# Fitting a minibinder to a calcium-binding protein from Moorena

How can a small protein grip a surface where glycine-rich loops adjoin exposed hydrophobic and charged side chains? Covering greasy groups is favorable, but polar groups stripped of water need new partners. That is the problem posed by this target, a calcium-binding protein from an unclassified Moorena, or possibly one domain of it.

Target sequence: MYGNAGTDVLLGDLGNDILDSGSDNDYLYGGFGNDTLTGGSGNDSLYGYGGSSSGERDILTGGTGADTFALGNNAFGTKVAYIGDGNSGYATITDFDGTQSDKVQLGGGISDYTVNYSNVTGTSALDTNLYHKGDLIAVFQDDTSFSLINDTVF

Starting binder, 90 residues: AGGITVTIKYRNDSVPLRLPPNATRAQIRAFLRAAARFVRRYVGNNPRRKEQAFSILGLYFLKRSTNPNARRLFREAREEVLAEVRAGRA

Modelled complex:
């Protein structure tokens, strides 16, 4: 499924979907299943999570521009994606770049989160692993520049 | 910021939706109900899928508002429509 020029909201719903929004500032919702979301150019918002507690794994690529990787929010009460199954479900963020003002949207508060570094995916370079109260929710592939203080919004 | 003009897409189908600037609560409800009808058409009456997809769409629309009063109206209207979705009325 592809978005075109103009602001689009792309819905994957069921199944393992591939969403590529192209240009402009778009909103991508992967839904249930293991989804691959690509924002392309523009300032995009990528929500991979559909609500499975059984190891949902999504791949999120923001592309160029100031992108938001949504792993939760406080808009309608505290919501945190990918929790409840330990390290089985998480988002892989392939191209986080704080110099392009990429942000990660989280629920709750900063004290709920910890990071560590290991080689989980990709090359031999270290990844940043983001945890909510001990549950792995995201892996920043081959990136150690992500900062909880500077690069998140609640 | 002004109103909202978006196209919601699923597979090969889409619905263009528009919310004018300074929309009333009733206009926001109508906008959200149109989004919910589109979601229901393709997700069906599965309560979890319907609620999840609609909740995320509401978040996308809420993030586009910079006016605190408009955000409050939007949040209130969303909760009203979400209750309808949960009850199977939307």

All structures and binding effects here are inferred by computation, not observed. Each variant is made from the incumbent, the best design so far, and compared with it.

## 1. p.Arg48Leu, p.Ala53Asp and p.Arg64Pro

These binder positions lie in helix 2 and have no assignable contacts, since the starting design cannot be placed reliably on the target. Do the mutations damage the interface?

No, predicted binding is about unchanged. The variant is no easier to place, so it reveals little chemistry, and the starting design stays.

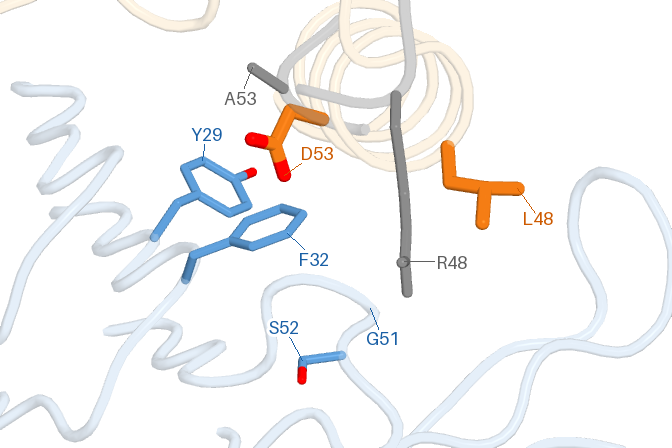
p.Arg48Leu and p.Ala53Asp with target Tyr29, Phe32, Gly51 and Ser52; old side chains are gray, new ones orange and target residues blue. These views use one predicted model apiece and draw its polar contacts as dashes; only those that persist from model to model count as bonds in the text.

## 2. p.Arg49Tyr, p.Gln52Asn and p.Ser55Glu

These helix 2 residues likewise have no established partners. How should the variant rank against the incumbent?

Above it in predicted binding, so it becomes the incumbent. Binder Tyr49 rests against target Asp13, Tyr29, Gly31 and Phe32 and hydrogen-bonds to the Gly12 backbone. Asn52 hydrogen-bonds to target Tyr29, Lys79 and the Gly50 backbone. Glu55 meets target Asn73 and Phe76 and forms a salt bridge with Lys79. Together, ring packing and polar pairing plausibly settle the helix.

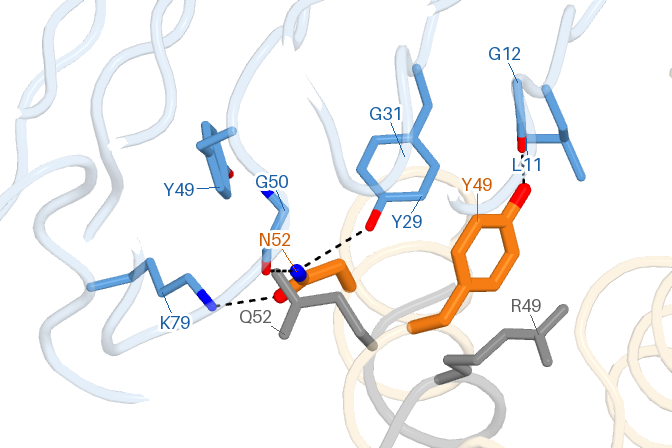
p.Arg49Tyr and p.Gln52Asn with target Gly12, Tyr29, Gly31, Gly50 and Lys79.

## 3. p.Glu55Arg and p.Leu62Thr

In helix 2, Glu55 engages target Asn73, Phe76 and Lys79, while Leu62 leans on Phe76. Will the target be bound less tightly?

Yes, far less tightly in the prediction, and no reliable binding arrangement remains. Arginine may repel target Lys79, and threonine offers less hydrophobic surface, but their effects cannot be separated.

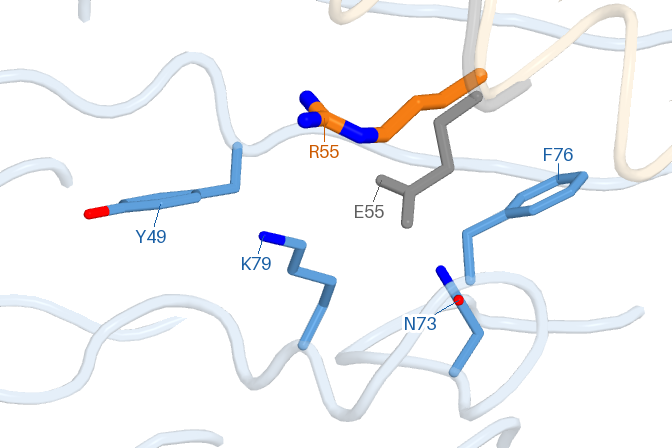
p.Glu55Arg with target Asn73, Phe76 and Lys79.

## 4. p.Phe74Ala

Phe74, in binder helix 3, lies against target Phe76. Does this mutation harm the interface?

Yes, binding likely suffers greatly. The binder can no longer be placed with confidence. The lost ring may both cover target Phe76 and support the binder's own fold.

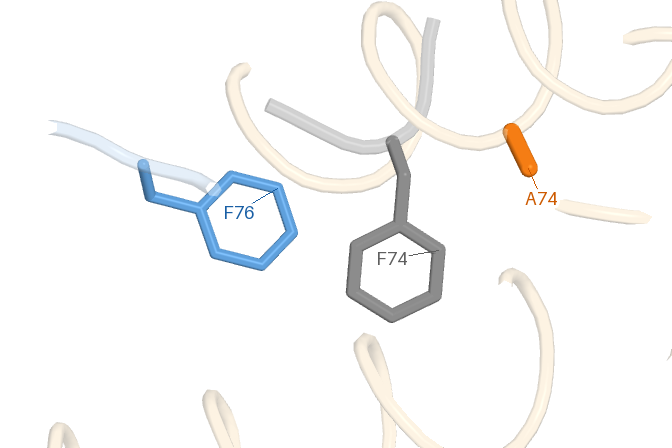
p.Phe74Ala with target Phe76.

## 5. p.Val39Ile and p.Tyr60Phe

Val39 in helix 1 grazes target Leu11, and Tyr60 in helix 2 contacts target Thr7 and Tyr27. Where should this variant rank?

Level with the incumbent in predicted binding, so it is not kept. Ile39 sits more fully against target Leu11, Phe60 keeps both partners, and binder Arg75 gains contact with target Phe76. The hydroxyl at position 60 appears dispensable.

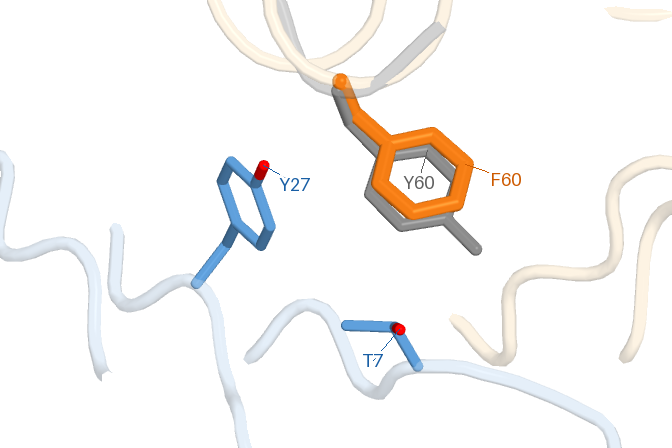
p.Tyr60Phe with target Thr7 and Tyr27.

## 6. p.Tyr10Leu

Tyr10, in binder strand 1, touches target Gly12 and hydrogen-bonds to Asp13. Is the target held less tightly after the mutation?

No, it is predicted to be held more tightly, and Leu10 is carried forward. The leucine packs against target Leu11. This hydrophobic match apparently outweighs both the tyrosine's hydrogen bond and another lost between binder Arg64 and target Thr7.

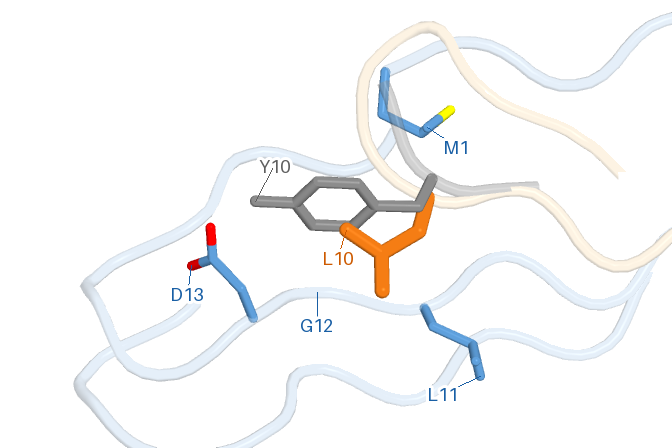
p.Tyr10Leu with target Leu11, Gly12 and Asp13.

## 7. p.Tyr42Pro, p.Glu51Arg and p.Arg75Leu

Tyr42 in helix 1 brushes target Asp13, Glu51 in helix 2 pairs with target Lys79, and Arg75 in helix 3 skims target Phe76. Do these mutations damage the interface?

No, binding likely holds, and the incumbent stays. Pro42 remains peripheral and Arg51 has no steady partner. Leu75 settles on target Phe76, and binder Leu10 adds target Gly12 and Asp13, perhaps offsetting the lost salt bridge.

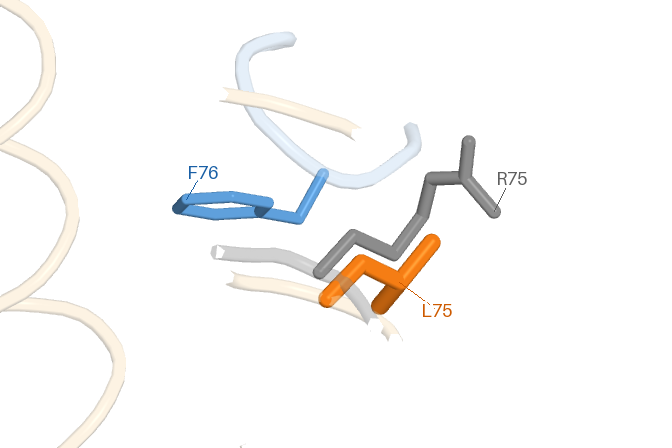
p.Arg75Leu with target Phe76.

## 8. p.Ile8Val

Ile8, in binder strand 1, rests on target Leu11. How does the variant compare with the incumbent?

The two are level in modelled binding, and Ile8 stays. Valine reaches the same target leucine, suggesting that the extra carbon adds little.

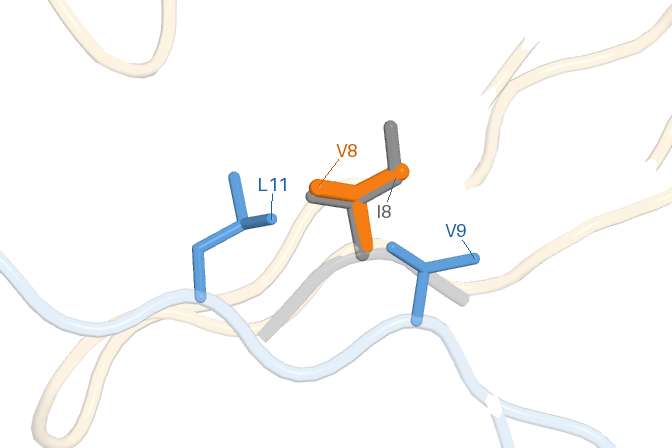
p.Ile8Val with target Val9 and Leu11.

## 9. p.Ala53Leu and p.Arg75Val

Ala53 in helix 2 touches target Tyr29, while Arg75 only skims target Phe76. Will binding be looser?

No, it is expected to be tighter, and both mutations are kept. Leu53 reaches target Leu11 and Val75 packs against target Phe76. Binder Asn52 and Leu59 gain target Tyr49 and Phe76 respectively, though Leu57 eases off target Val9. Better cover of exposed hydrophobic groups is the likely reason, with neither mutation isolated.

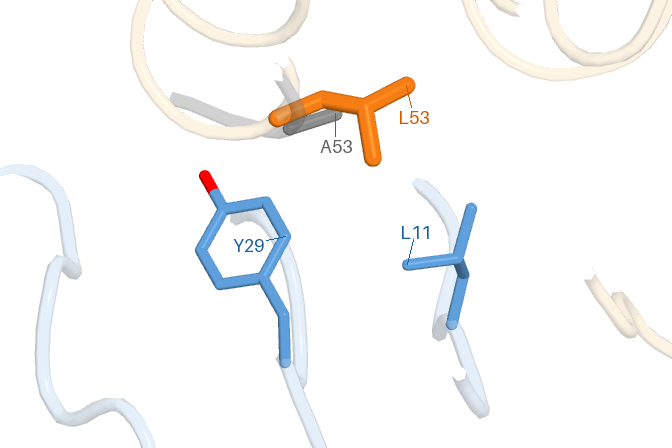
p.Ala53Leu with target Leu11 and Tyr29.

## 10. p.Glu55Lys and p.Arg71Ile

Glu55 contacts target Phe76 and pairs with Lys79. Arg71, in helix 3, lies on target Ala75 and hydrogen-bonds to its backbone. Does this pair of mutations hurt the interface?

Yes, binding likely suffers, and the variant is dropped. Lys55 sits against the like-charged target Lys79, Ile71 finds no lasting partner, and binder Asn52 loses its bond to Lys79. Repulsion would fit the earlier Arg55 result, but both variants carry a second mutation.

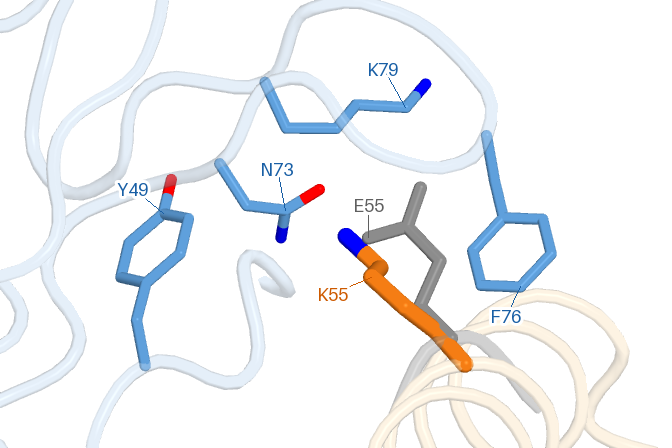
p.Glu55Lys with target Asn73, Phe76 and Lys79.

## 11. p.Arg11Pro and p.Leu59Lys

Arg11, in a binder loop, forms a salt bridge with target Asp13. Leu59 in helix 2 contacts target Tyr47, Asn73 and Phe76. How should this variant rank?

Below the incumbent in predicted binding. Pro11 only grazes target Leu11, and Lys59 trades its packing for a hydrogen bond to target Gln105. That bond may not repay the lost contacts, and proline may also strain the loop.

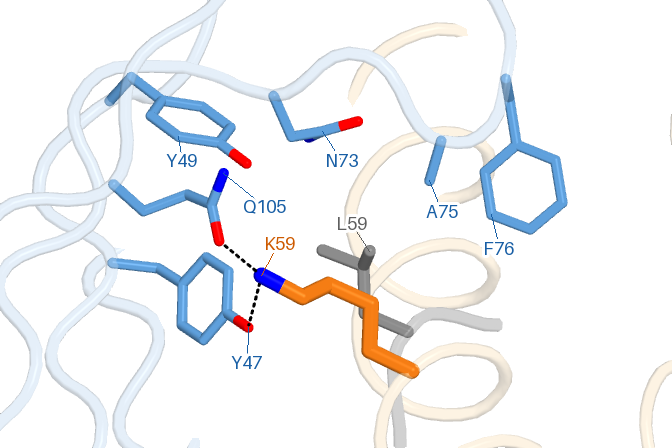
p.Leu59Lys with target Tyr47, Asn73, Phe76 and Gln105.

## 12. p.Arg48Gln, p.Ile56Asn and p.Leu57Tyr

Along helix 2, Arg48 touches target Phe32 and Gly51, Ile56 nestles among target Tyr29, Tyr47 and Tyr49, and Leu57 brushes target Val9. Will the target be bound less tightly?

Yes, the predicted loss is large. Gln48 hydrogen-bonds to the target's Gly51 backbone, Asn56 bonds to target Tyr27, and Tyr57 packs on target Val9. However, binder Asn52 and Glu55 lose their bonds to target Lys79. Putting a polar amide among aromatic rings at position 56 is a plausible but unproven cause.

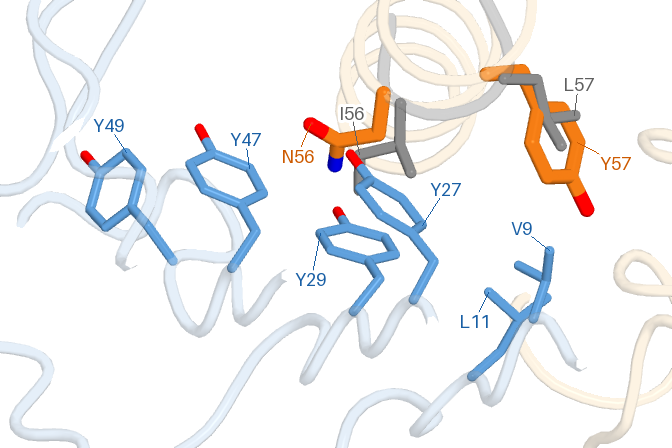
p.Ile56Asn and p.Leu57Tyr with target Val9, Tyr27, Tyr29, Tyr47 and Tyr49.

## 13. p.Ile8Val

Ile8 still rests on target Leu11, which binder Leu53 now also touches. Does shortening it damage the interface in this setting?

No, binding likely holds, and the incumbent stays. Valine again preserves the contact, so either branched side chain seems adequate.

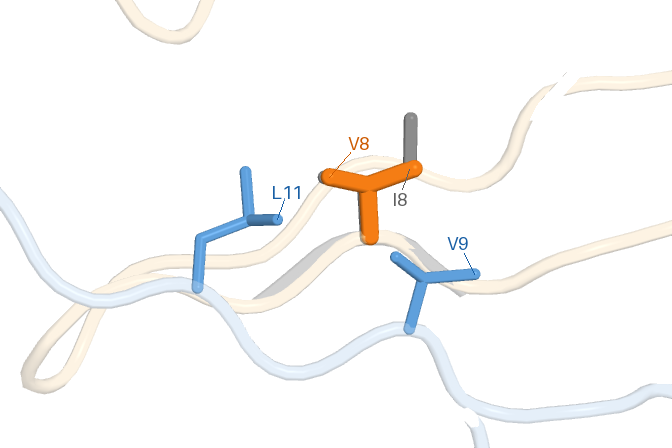
p.Ile8Val with target Val9 and Leu11.

## 14. p.Leu59Asp and p.Tyr60Trp

In helix 2, Leu59 contacts target Tyr47, Asn73 and Phe76, and Tyr60 contacts target Thr7 and Tyr27. Where does this variant stand?

Above the incumbent in computed binding, so both mutations are carried forward. Asp59 hydrogen-bonds to target Tyr47, Asn73 and Gln105, while Trp60 lies against target Tyr27. Binder Glu55 gains target Tyr49 but loses its salt bridge. A short carboxylate probably suits these hydrogen-bond donors, though the larger ring may contribute too.

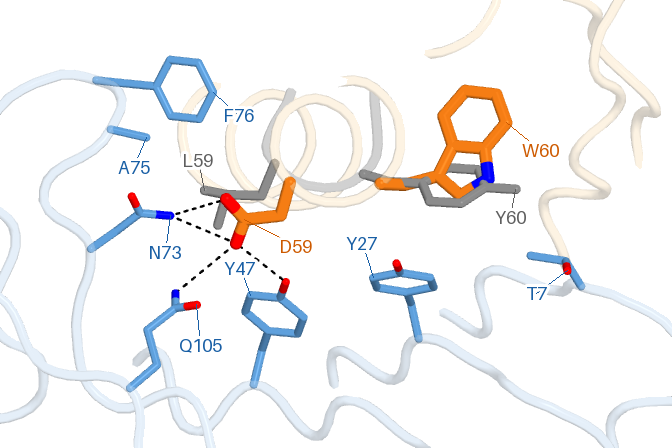
p.Leu59Asp and p.Tyr60Trp with target Tyr27, Tyr47, Asn73 and Gln105.

## 15. p.Tyr49Gln

Binder Tyr49, in helix 2, covers target Tyr29, Gly31 and Phe32 and hydrogen-bonds to the Gly12 backbone. Does the mutation loosen binding?

Yes, predicted binding is much weaker. Gln49 bonds to target Tyr29 and touches Phe32, but loses both glycines. A flexible amide apparently cannot replace a flat ring whose hydroxyl reaches the backbone.

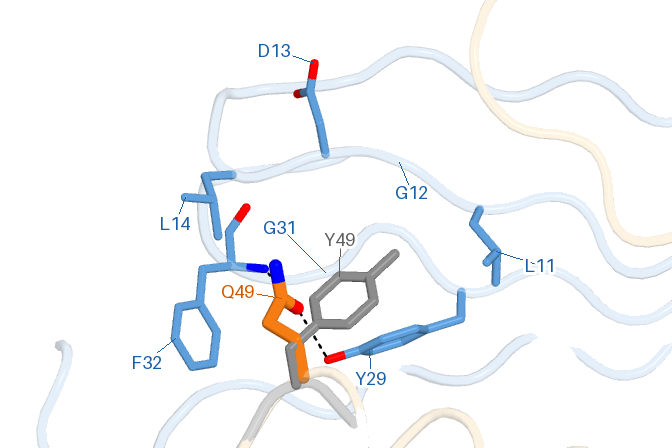
p.Tyr49Gln with target Gly12, Tyr29, Gly31 and Phe32.

## 16. p.Val39Ala and p.Glu55Gln

Val39 grazes target Leu11, while Glu55 hydrogen-bonds to target Tyr49 and touches Phe76. Do these mutations compromise the interface?

No, binding likely holds, and neither is kept. Ala39 has no steady partner, and Gln55 retains target Phe76. Binder Asn52 gains a bond to the target's Tyr49 backbone as Asp59 loses target Gln105. A negative charge at position 55 thus seems optional here.

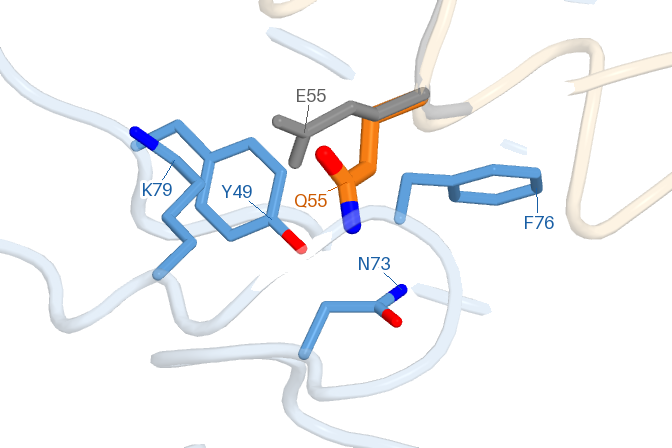
p.Glu55Gln with target Tyr49, Phe76 and Lys79.

## 17. p.Arg11Asp, p.Glu55Asp and p.Gly58Tyr

Arg11 pairs with target Asp13, Glu55 contacts target Tyr49 and Phe76, and Gly58 in helix 2 skims target Phe76. How should this variant rank?

Level with the incumbent in predicted binding, so it is not adopted. Asp55 bonds to target Asn73 and Lys79, and Tyr58 covers target Ala75 and Phe76. Meanwhile, position 11 loses its salt bridge, Asp59 loses target Asn73 and Gln105, and Leu62 leaves target Phe76. Gains and losses may cancel.

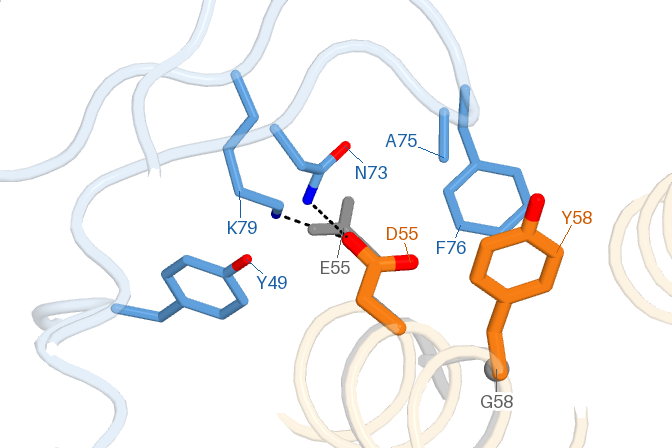
p.Glu55Asp and p.Gly58Tyr with target Asn73, Ala75, Phe76 and Lys79.

## What does this target want from a binder?

The best design is variant 14, which accumulates the mutations of variants 2, 6 and 9 along with its own. It has a confidently modelled interface and is predicted to bind far better than the start.

Final sequence: AGGITVTIKLRNDSVPLRLPPNATRAQIRAFLRAAARFVRRYVGNNPRYKENLFEILGDWFLKRSTNPNARRLFVEAREEVLAEVRAGRA

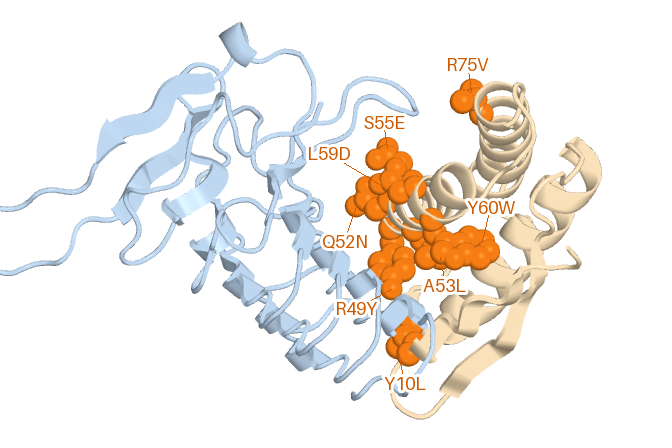
The final complex, with the target pale blue, the binder pale orange and side chains that differ from the start as orange spheres.

The predictions favor two aromatic anchors on the binder, each tested alone: Tyr49 beside target Tyr29 and Phe32, and Phe74 against target Phe76. Binder Thr7 and Lys9 pair their backbones with the target's strand, while aliphatic side chains at binder positions 8, 10 and 53 cover target Leu11.

Combined mutations support the rest less directly. They favor binder Asn52 for hydrogen bonding, hydrophobic residues at 56, 62 and 75, aspartate at 59 beside a ring at 60, and an acid or neutral amide at 55. They argue against positive charge at 55 or 59, a polar residue at 56, and giving up aromatic packing merely to add a hydrogen bond.